Scientist: A lone tyrosine sits among the acidic loops of this site, on a leucine-rich repeat domain-containing protein from Enterocloster clostridioformis. The binder is a nanobody, numbered sequentially along its chain.

The target is: MNILSRFSNLEELYLDGNELADLNFAAGLKNLKRLGLKDNYITDLGPLKQAEFLEYLDIRDNPVGEMGDVGNGVEIIQ

The starting nanobody is: QVQLQESGGGLVQPGGSLRLSCAASGSTSGLLGMGWYRQTPGNQRELVATIKVSGSIRYADSLKGRFTISRENAENTVYLQMNSLKPEDTAIYYCKYVGRKTLRSVEIYWGQGTQVTVSS

The two are predicted to dock like this:
Amino acid sequence: MNILSRFSNLEELYLDGNELADLNFAAGLKNLKRLGLKDNYITDLGPLKQAEFLEYLDIRDNPVGEMGDVGNGVEIIQ
Amino acid sequence: QVQLQESGGGLVQPGGSLRLSCAASGSTSGLLGMGWYRQTPGNQRELVATIKVSGSIRYADSLKGRFTISRENAENTVYLQMNSLKPEDTAIYYCKYVGRKTLRSVEIYWGQGTQVTVSS
């Protein structure tokens, strides 16, 4: 998954059901607007603090610990 | 600490069946999900099947519905029923355990692996 950080122009990314344990790959995805992460093992949304354009985040079926890392303008499906 | 005990591997003829099991013991209160991966020499481990405590189940697309994962709710044991086995299914099968470690982290444990060999 670290290879995805090299595609900084991505606006949409859907990674449902991929056994992801962290979002470190997303820290470099500056243009990301929509992110689907249903059915993974994500606990920490901290890497998304730098996704300034994020509008949509699907985190259903993840063990997210705290939601405070994501901006107020994001539609969060949880 | 979590310990994983795998069993059920062995040698079978093409078309045969095996049932793998993986029992988790130790500090298992944080269990989030378990699953099976397999590995052939010179290749990375590949997903076979996963099951979460939430009930979500996923299979590798290539398995054509020949494998079924299940979990006993009161136990930390998962099973992989493997039917219509093919020589391509020959691999070491590893149990994976995912548990919550902290509010912001998970911990992952792997079994020692059990050999499945499908020969003509």

How do they meet?

Colleague: Every structure and binding effect here is predicted, and none is measured. The nanobody's Leu32 and Val98 rest against that tyrosine, the target's Tyr41. CDR2 faces the target's Asp39 and Asp61, while CDR3 runs past its Thr43, Asp44 and Pro63. Each round edits the best nanobody so far, the parent.

Scientist: In CDR3, Leu103 lies against the target's Gly65 and Glu66. What happens with Leu103 to Pro?

Colleague: The variant scores below the parent. Proline only grazes the target's Thr43 and Gly65, so it probably covers less surface, and its ring may constrain the loop awkwardly.

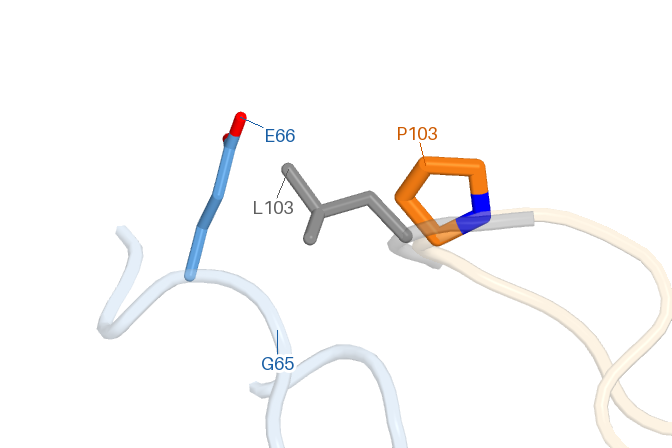
Leu103 to Pro beside the target's Gly65 and Glu66, with the old side chain gray, the new one orange and target residues blue. These views use one predicted model apiece and draw its polar contacts as dashes; the text counts only contacts that most of the models share.

Scientist: Ser56 in CDR2 hydrogen-bonds to the target's Asp61, and Val106 in CDR3 brushes its Ala21, Tyr41 and Thr43. What about Ser56 to His with Val106 to His?

Colleague: That is expected to be a far weaker binder. No reliable pose emerges. Either bulky ring might crowd the interface, but their effects can't be separated.

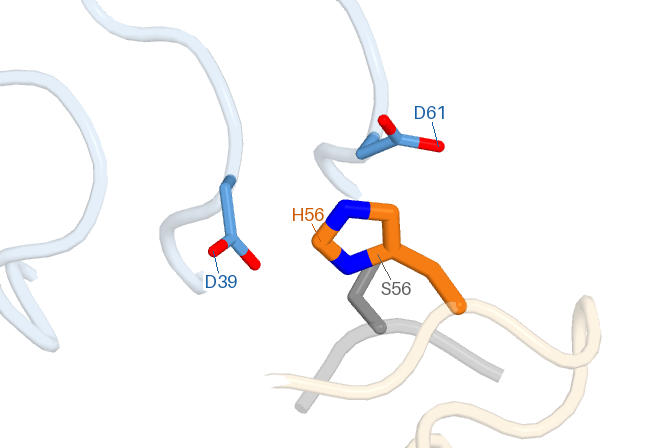
Ser56 to His, with the target's Asp39 and Asp61.

Scientist: Take Ser56 to Arg with Arg104 to Leu. Besides serine's hydrogen bond, that involves CDR3's salt bridges from Arg104 to the target's Asp44, Glu66 and Asp69.

Colleague: This pair scores above the parent and replaces it. Arg56 forms salt bridges with the target's Asp39 and Asp61, despite the like charge of its Lys38 nearby. Leu104 keeps a backbone hydrogen bond to the target's Thr43 and lies against Asp44 and Glu66. The nanobody's Lys52 loses its salt bridge to Asp61, and Ser54 its hydrogen bond there. Exposed salt bridges often gain little over contact with water, which may make those of Arg104 dispensable, though neither edit can claim the credit alone.

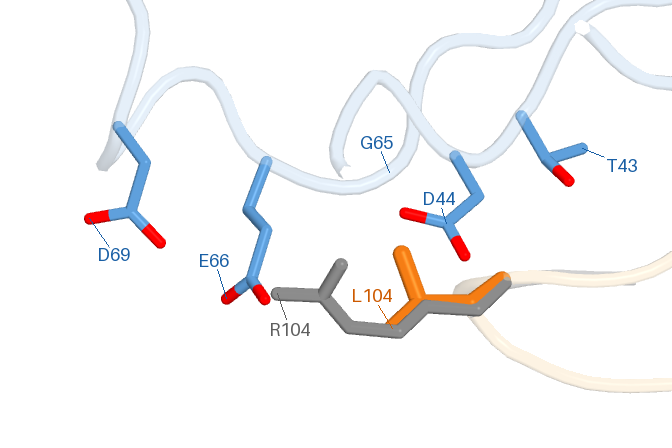
Arg104 to Leu, with the target's Thr43, Asp44, Glu66 and Asp69.

Scientist: Thr50 in CDR2 sits against the target's Glu19. How does Thr50 to Val fare?

Colleague: It is expected to be a stronger binder and becomes the parent, carrying all three edits. Valine touches the same glutamate, while the nanobody's Lys52 loses a hydrogen bond to the backbone of the target's Asn40. The contacts don't explain the gain; perhaps threonine's hydroxyl is poorly satisfied there.

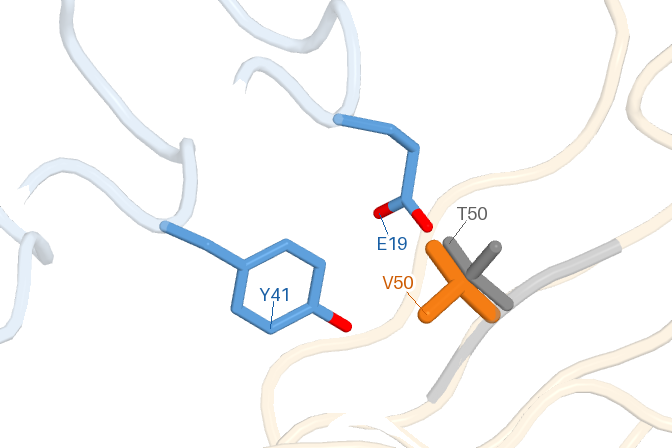
Thr50 to Val, with the target's Glu19 and Tyr41.

Scientist: Arg56 now touches the target's Asp39 and pairs with its Asp61, while Leu104 rests on its Asp44 and Glu66. What of Arg56 to Tyr with Leu104 to Ile?

Colleague: Together they score far below the parent. Tyr56 hydrogen-bonds to Asp39 but cannot supply the salt bridge, while Ile104 keeps leucine's contacts. The missing charge is a plausible cause, though isoleucine's different branching could contribute.

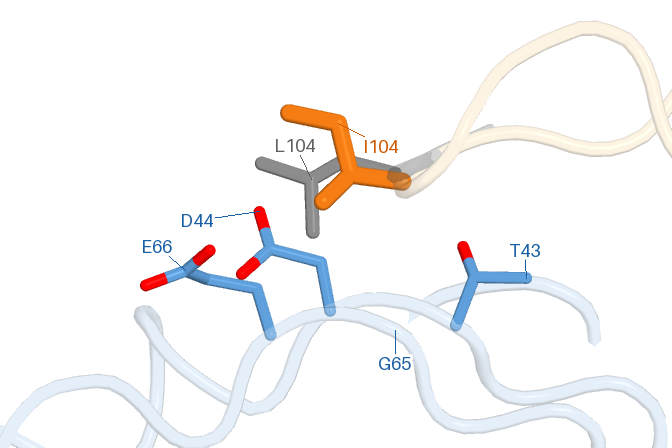
Leu104 to Ile, with the target's Thr43, Asp44 and Glu66.

Scientist: And Leu104 to Tyr alone, where leucine meets the target's Thr43, Asp44 and Glu66?

Colleague: A weaker binder is expected. Tyrosine keeps those contacts and adds a hydrogen bond to Glu66, so lost contacts aren't the explanation. The rigid ring may fit less comfortably than leucine.

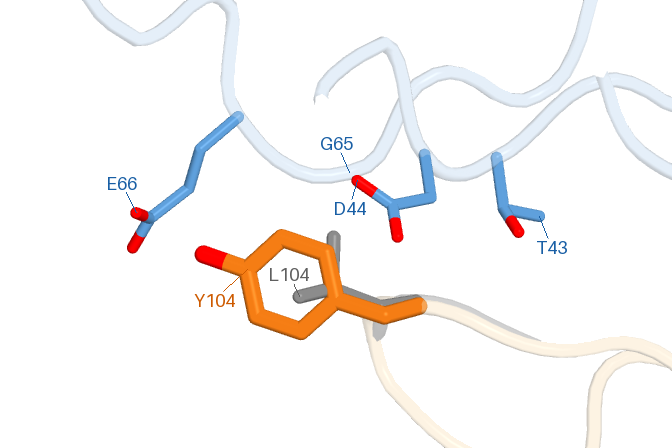
Leu104 to Tyr, with the target's Thr43, Asp44 and Glu66.

Scientist: In CDR3, Arg100 leans on the target's Pro63 and hydrogen-bonds to its backbone, and Leu103 covers its Gly65. Suppose we combine Arg100 to Leu and Leu103 to Gly.

Colleague: The result scores far below the parent, with no dependable placement on the target. Leucine has no side-chain hydrogen-bond donor and glycine offers little surface, so either edit could loosen the loop's hold.

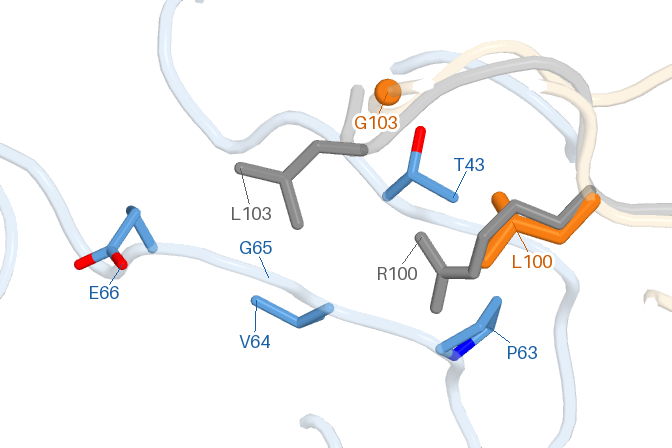
Arg100 to Leu and Leu103 to Gly, with the target's Pro63, Gly65 and Glu66.

Scientist: Lys52 in CDR2 forms a salt bridge with the target's Asp39 and lies along its Tyr41. What does Lys52 to Ile do?

Colleague: It is expected to make a much weaker binder. Isoleucine still touches Tyr41, but the salt bridge goes, as does the one from the nanobody's Arg58 to Asp39. Lysine seems to do two jobs, with its carbon chain against the ring and its charged tip at the acid.

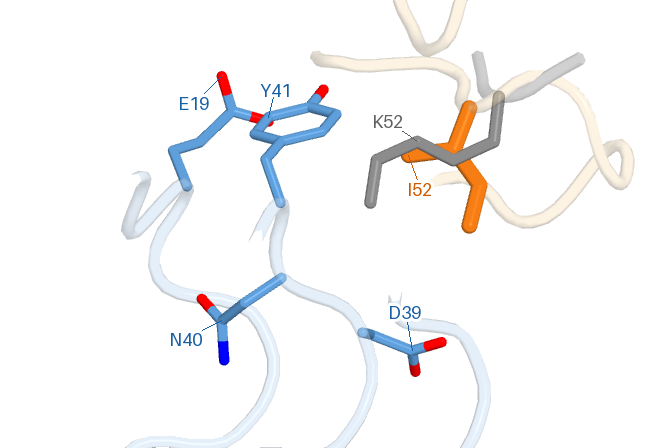
Lys52 to Ile, with the target's Asp39, Asn40 and Tyr41.

Scientist: Back at the leucine resting on the target's Asp44 and Glu66, how about Leu104 to Val?

Colleague: Valine scores below the parent. It touches the same target residues, so the cause is unclear, but a shorter side chain may cover them less fully.

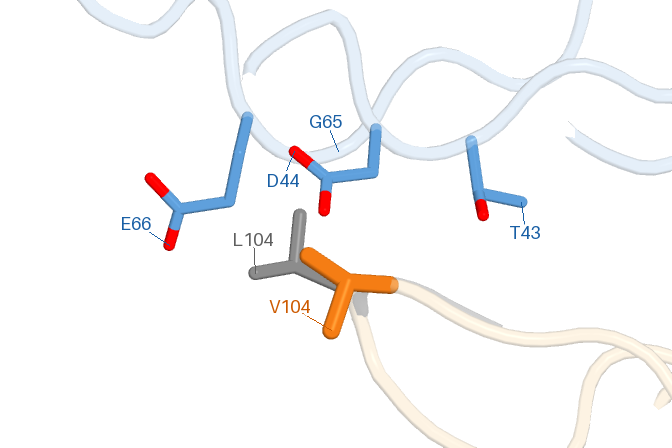
Leu104 to Val, with the target's Thr43, Asp44 and Glu66.

Scientist: What if Leu104 to Gln puts a polar group by those two target acids?

Colleague: That is expected to be a weaker binder. Glutamine keeps the backbone bond to the target's Thr43 and still touches Asp44, but no longer Glu66. Taken with tyrosine and valine, this suggests that leucine's size and nonpolar shape suit the spot.

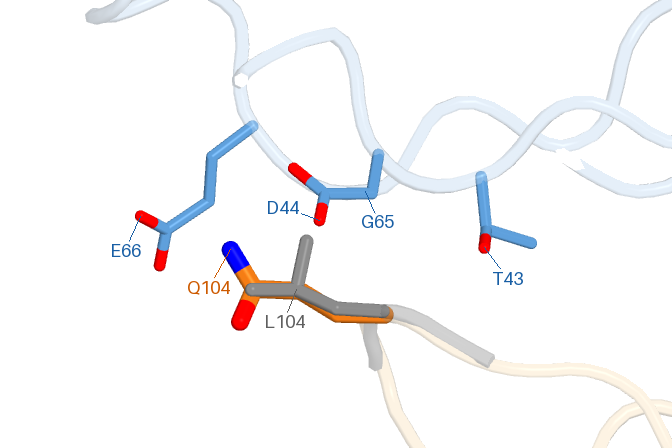
Leu104 to Gln, with the target's Thr43, Asp44 and Glu66.

Scientist: Lys52 and Arg58 both pair with the target's Asp39, and they touch its Tyr41 and Gly17 respectively. What comes of Lys52 to Gly with Arg58 to Lys?

Colleague: The variant scores well below the parent, and its position on the target is unresolved. Losing Lys52 could be enough, judging by the isoleucine round, although the shorter reach of Lys58 may also matter.

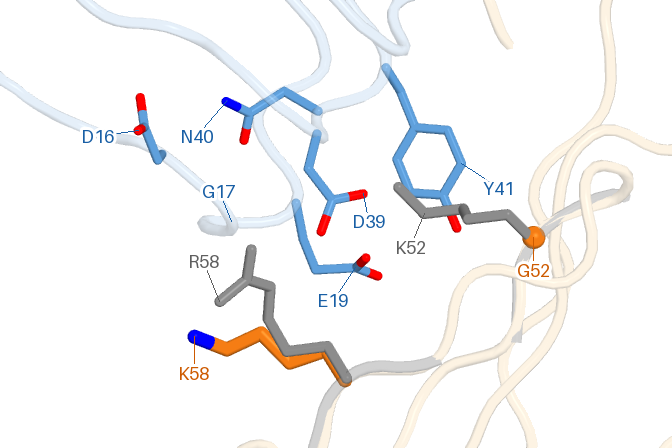
Arg58 to Lys and Lys52 to Gly, laid onto the parent's pose, with the target's Gly17, Asp39 and Tyr41.

Scientist: Ile108 in CDR3 only skims the target's Ala21. What about Ile108 to Ala?

Colleague: The expectation is a weaker binder. Alanine makes no lasting target contact. The nanobody's Lys96 also loses its salt bridge to the target's Glu19, and Leu104 its contact with Glu66, so isoleucine may help hold CDR3 in shape.

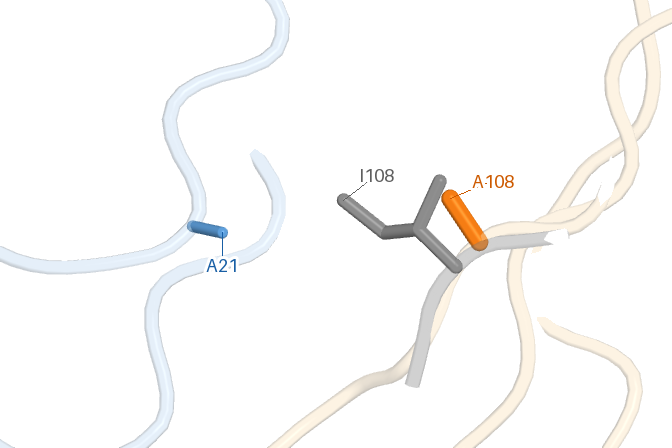
Ile108 to Ala, with the target's Ala21.

Scientist: Val50 rests on the target's Glu19. How does Val50 to Ala compare?

Colleague: It scores about level with the parent, which keeps valine. Alanine hardly reaches Glu19, but the nanobody's Leu47 now touches it, and Lys52 gains hydrogen bonds to the target backbone at Asn40 and Asp61. These may compensate. Both residues lack threonine's hydroxyl, which could matter more than bulk.

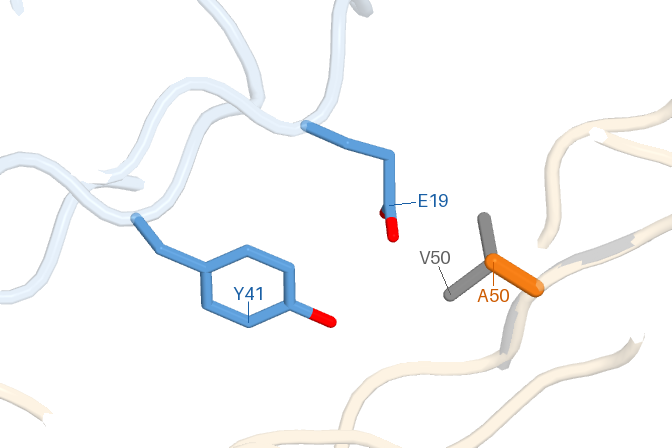
Val50 to Ala, with the target's Glu19 and Tyr41.

Scientist: In CDR3, Lys96 pairs with the target's Glu19 and Leu103 sits on its Gly65. What about Lys96 to Tyr plus Leu103 to Gln?

Colleague: They are expected to give a far weaker binder, and no convincing complex forms. One edit removes a charge partner for Glu19 and the other makes a nonpolar contact polar; either could be responsible.

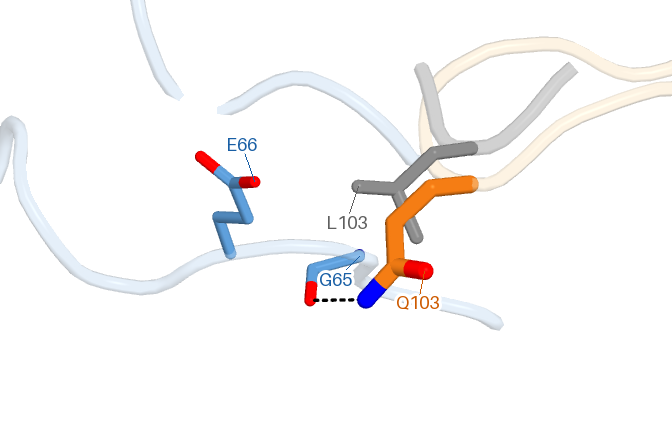
Leu103 to Gln, with the target's Gly65 and Glu66.

Scientist: Gly33 in CDR1 makes glancing contact with the target's Tyr41. What happens with Gly33 to Ile?

Colleague: It scores far below the parent, without a trustworthy pose. Glycine may leave room for the tyrosine ring, or permit a backbone shape that isoleucine resists.

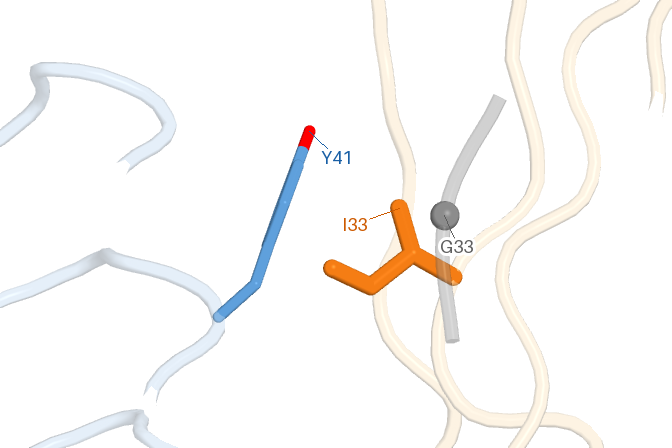
Gly33 to Ile, with the target's Tyr41.

Scientist: Consider Gly33 to Asn, by the same target tyrosine, with Arg56 to Gln, where arginine pairs with the target's Asp61.

Colleague: A much weaker binder is expected, with no settled binding position. Crowding at position 33 would fit the previous round, and lost charge at 56 would fit the tyrosine variant there, but this pair can't distinguish them.

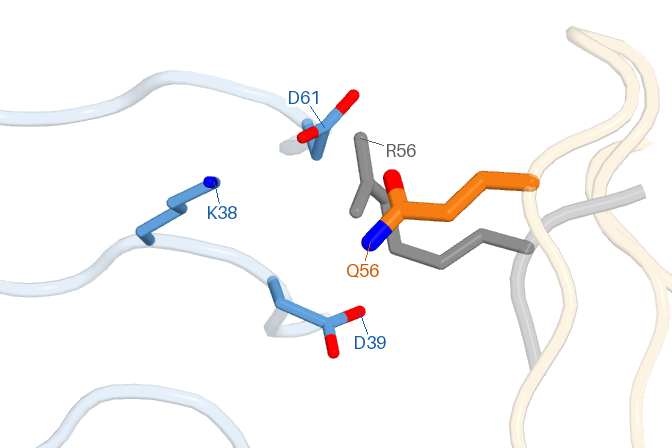
Arg56 to Gln, with the target's Lys38, Asp39 and Asp61.

Scientist: Ser105 in CDR3 hydrogen-bonds through its backbone to the target's Thr43. How does Ser105 to Gly do?

Colleague: Glycine scores far below the parent. The backbone bond survives, so the contacts leave the drop unexplained. Added flexibility might make this stretch costlier to hold in place.

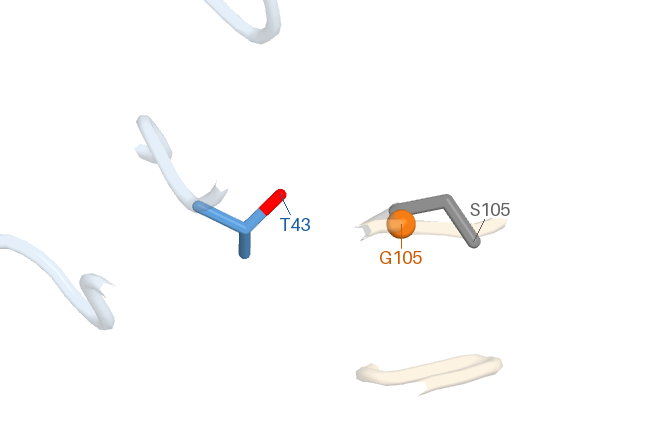
Ser105 to Gly, with the target's Thr43.

Scientist: What about Lys52 to Thr with Leu104 to Arg? The lysine meets the target's Asp39 and Tyr41, and the leucine its Asp44 and Glu66.

Colleague: That combination is expected to be a far weaker binder. Thr52 scarcely reaches either partner, while Arg104 forms a salt bridge with Glu66. The new bridge apparently can't offset the missing lysine, though arginine may carry its own cost.

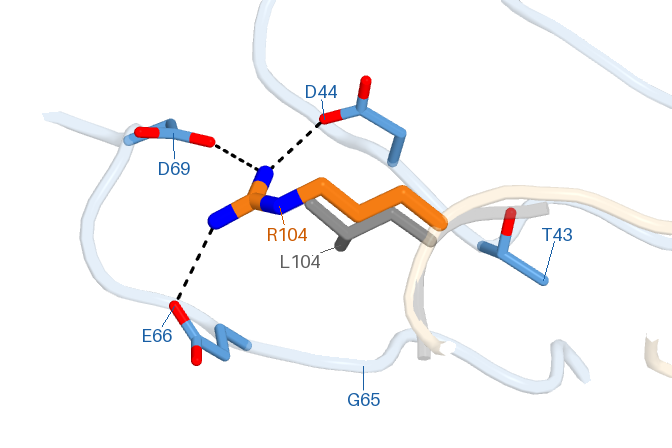
Leu104 to Arg, with the target's Asp44, Glu66 and Asp69.

Scientist: Which design comes out best overall?

Colleague: The one carrying Thr50 to Val, Ser56 to Arg and Arg104 to Leu. It scores far above the start, with moderate confidence in its predicted interface.

Its sequence is: QVQLQESGGGLVQPGGSLRLSCAASGSTSGLLGMGWYRQTPGNQRELVAVIKVSGRIRYADSLKGRFTISRENAENTVYLQMNSLKPEDTAIYYCKYVGRKTLLSVEIYWGQGTQVTVSS

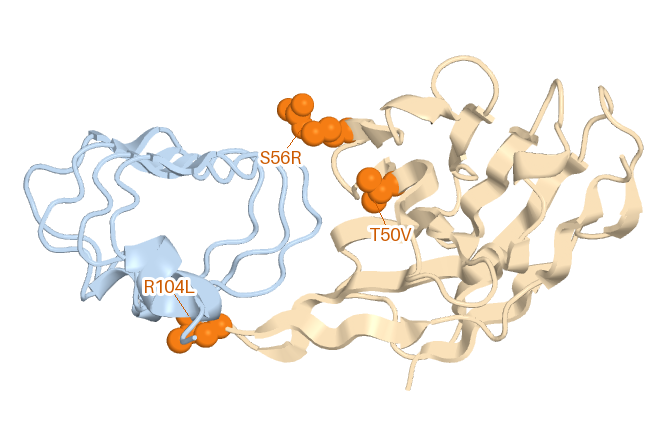
The final complex, with the target pale blue, the nanobody pale orange and the changed side chains as orange spheres.

Scientist: So what does this target want from a binder?

Colleague: The predictions favor long, positive side chains at the nanobody's positions 52, 56 and 58, facing the target's Asp39 and Asp61, with the clearest evidence for Lys52. The target's Tyr41 is best met by Leu32, Val98 and a side-chain-free Gly33. Its Glu19 takes polar partners in the nanobody's Tyr37 and Lys96, with a small nonpolar residue at 50.

In CDR3, they favor keeping Arg100 by the target's Pro63, Leu103 on its Gly65, and Ile108 as likely support. The nanobody's Leu104 and Ser105 bond to the target's Thr43 through their backbones, yet their side chains matter too. The predictions argue against removing CDR2's positive charges, adding bulk at 33, or putting proline at 103 or glycine at 105. Nor does every acid need a polar partner: beside the target's Asp44 and Glu66, leucine is favored over tyrosine, valine and glutamine.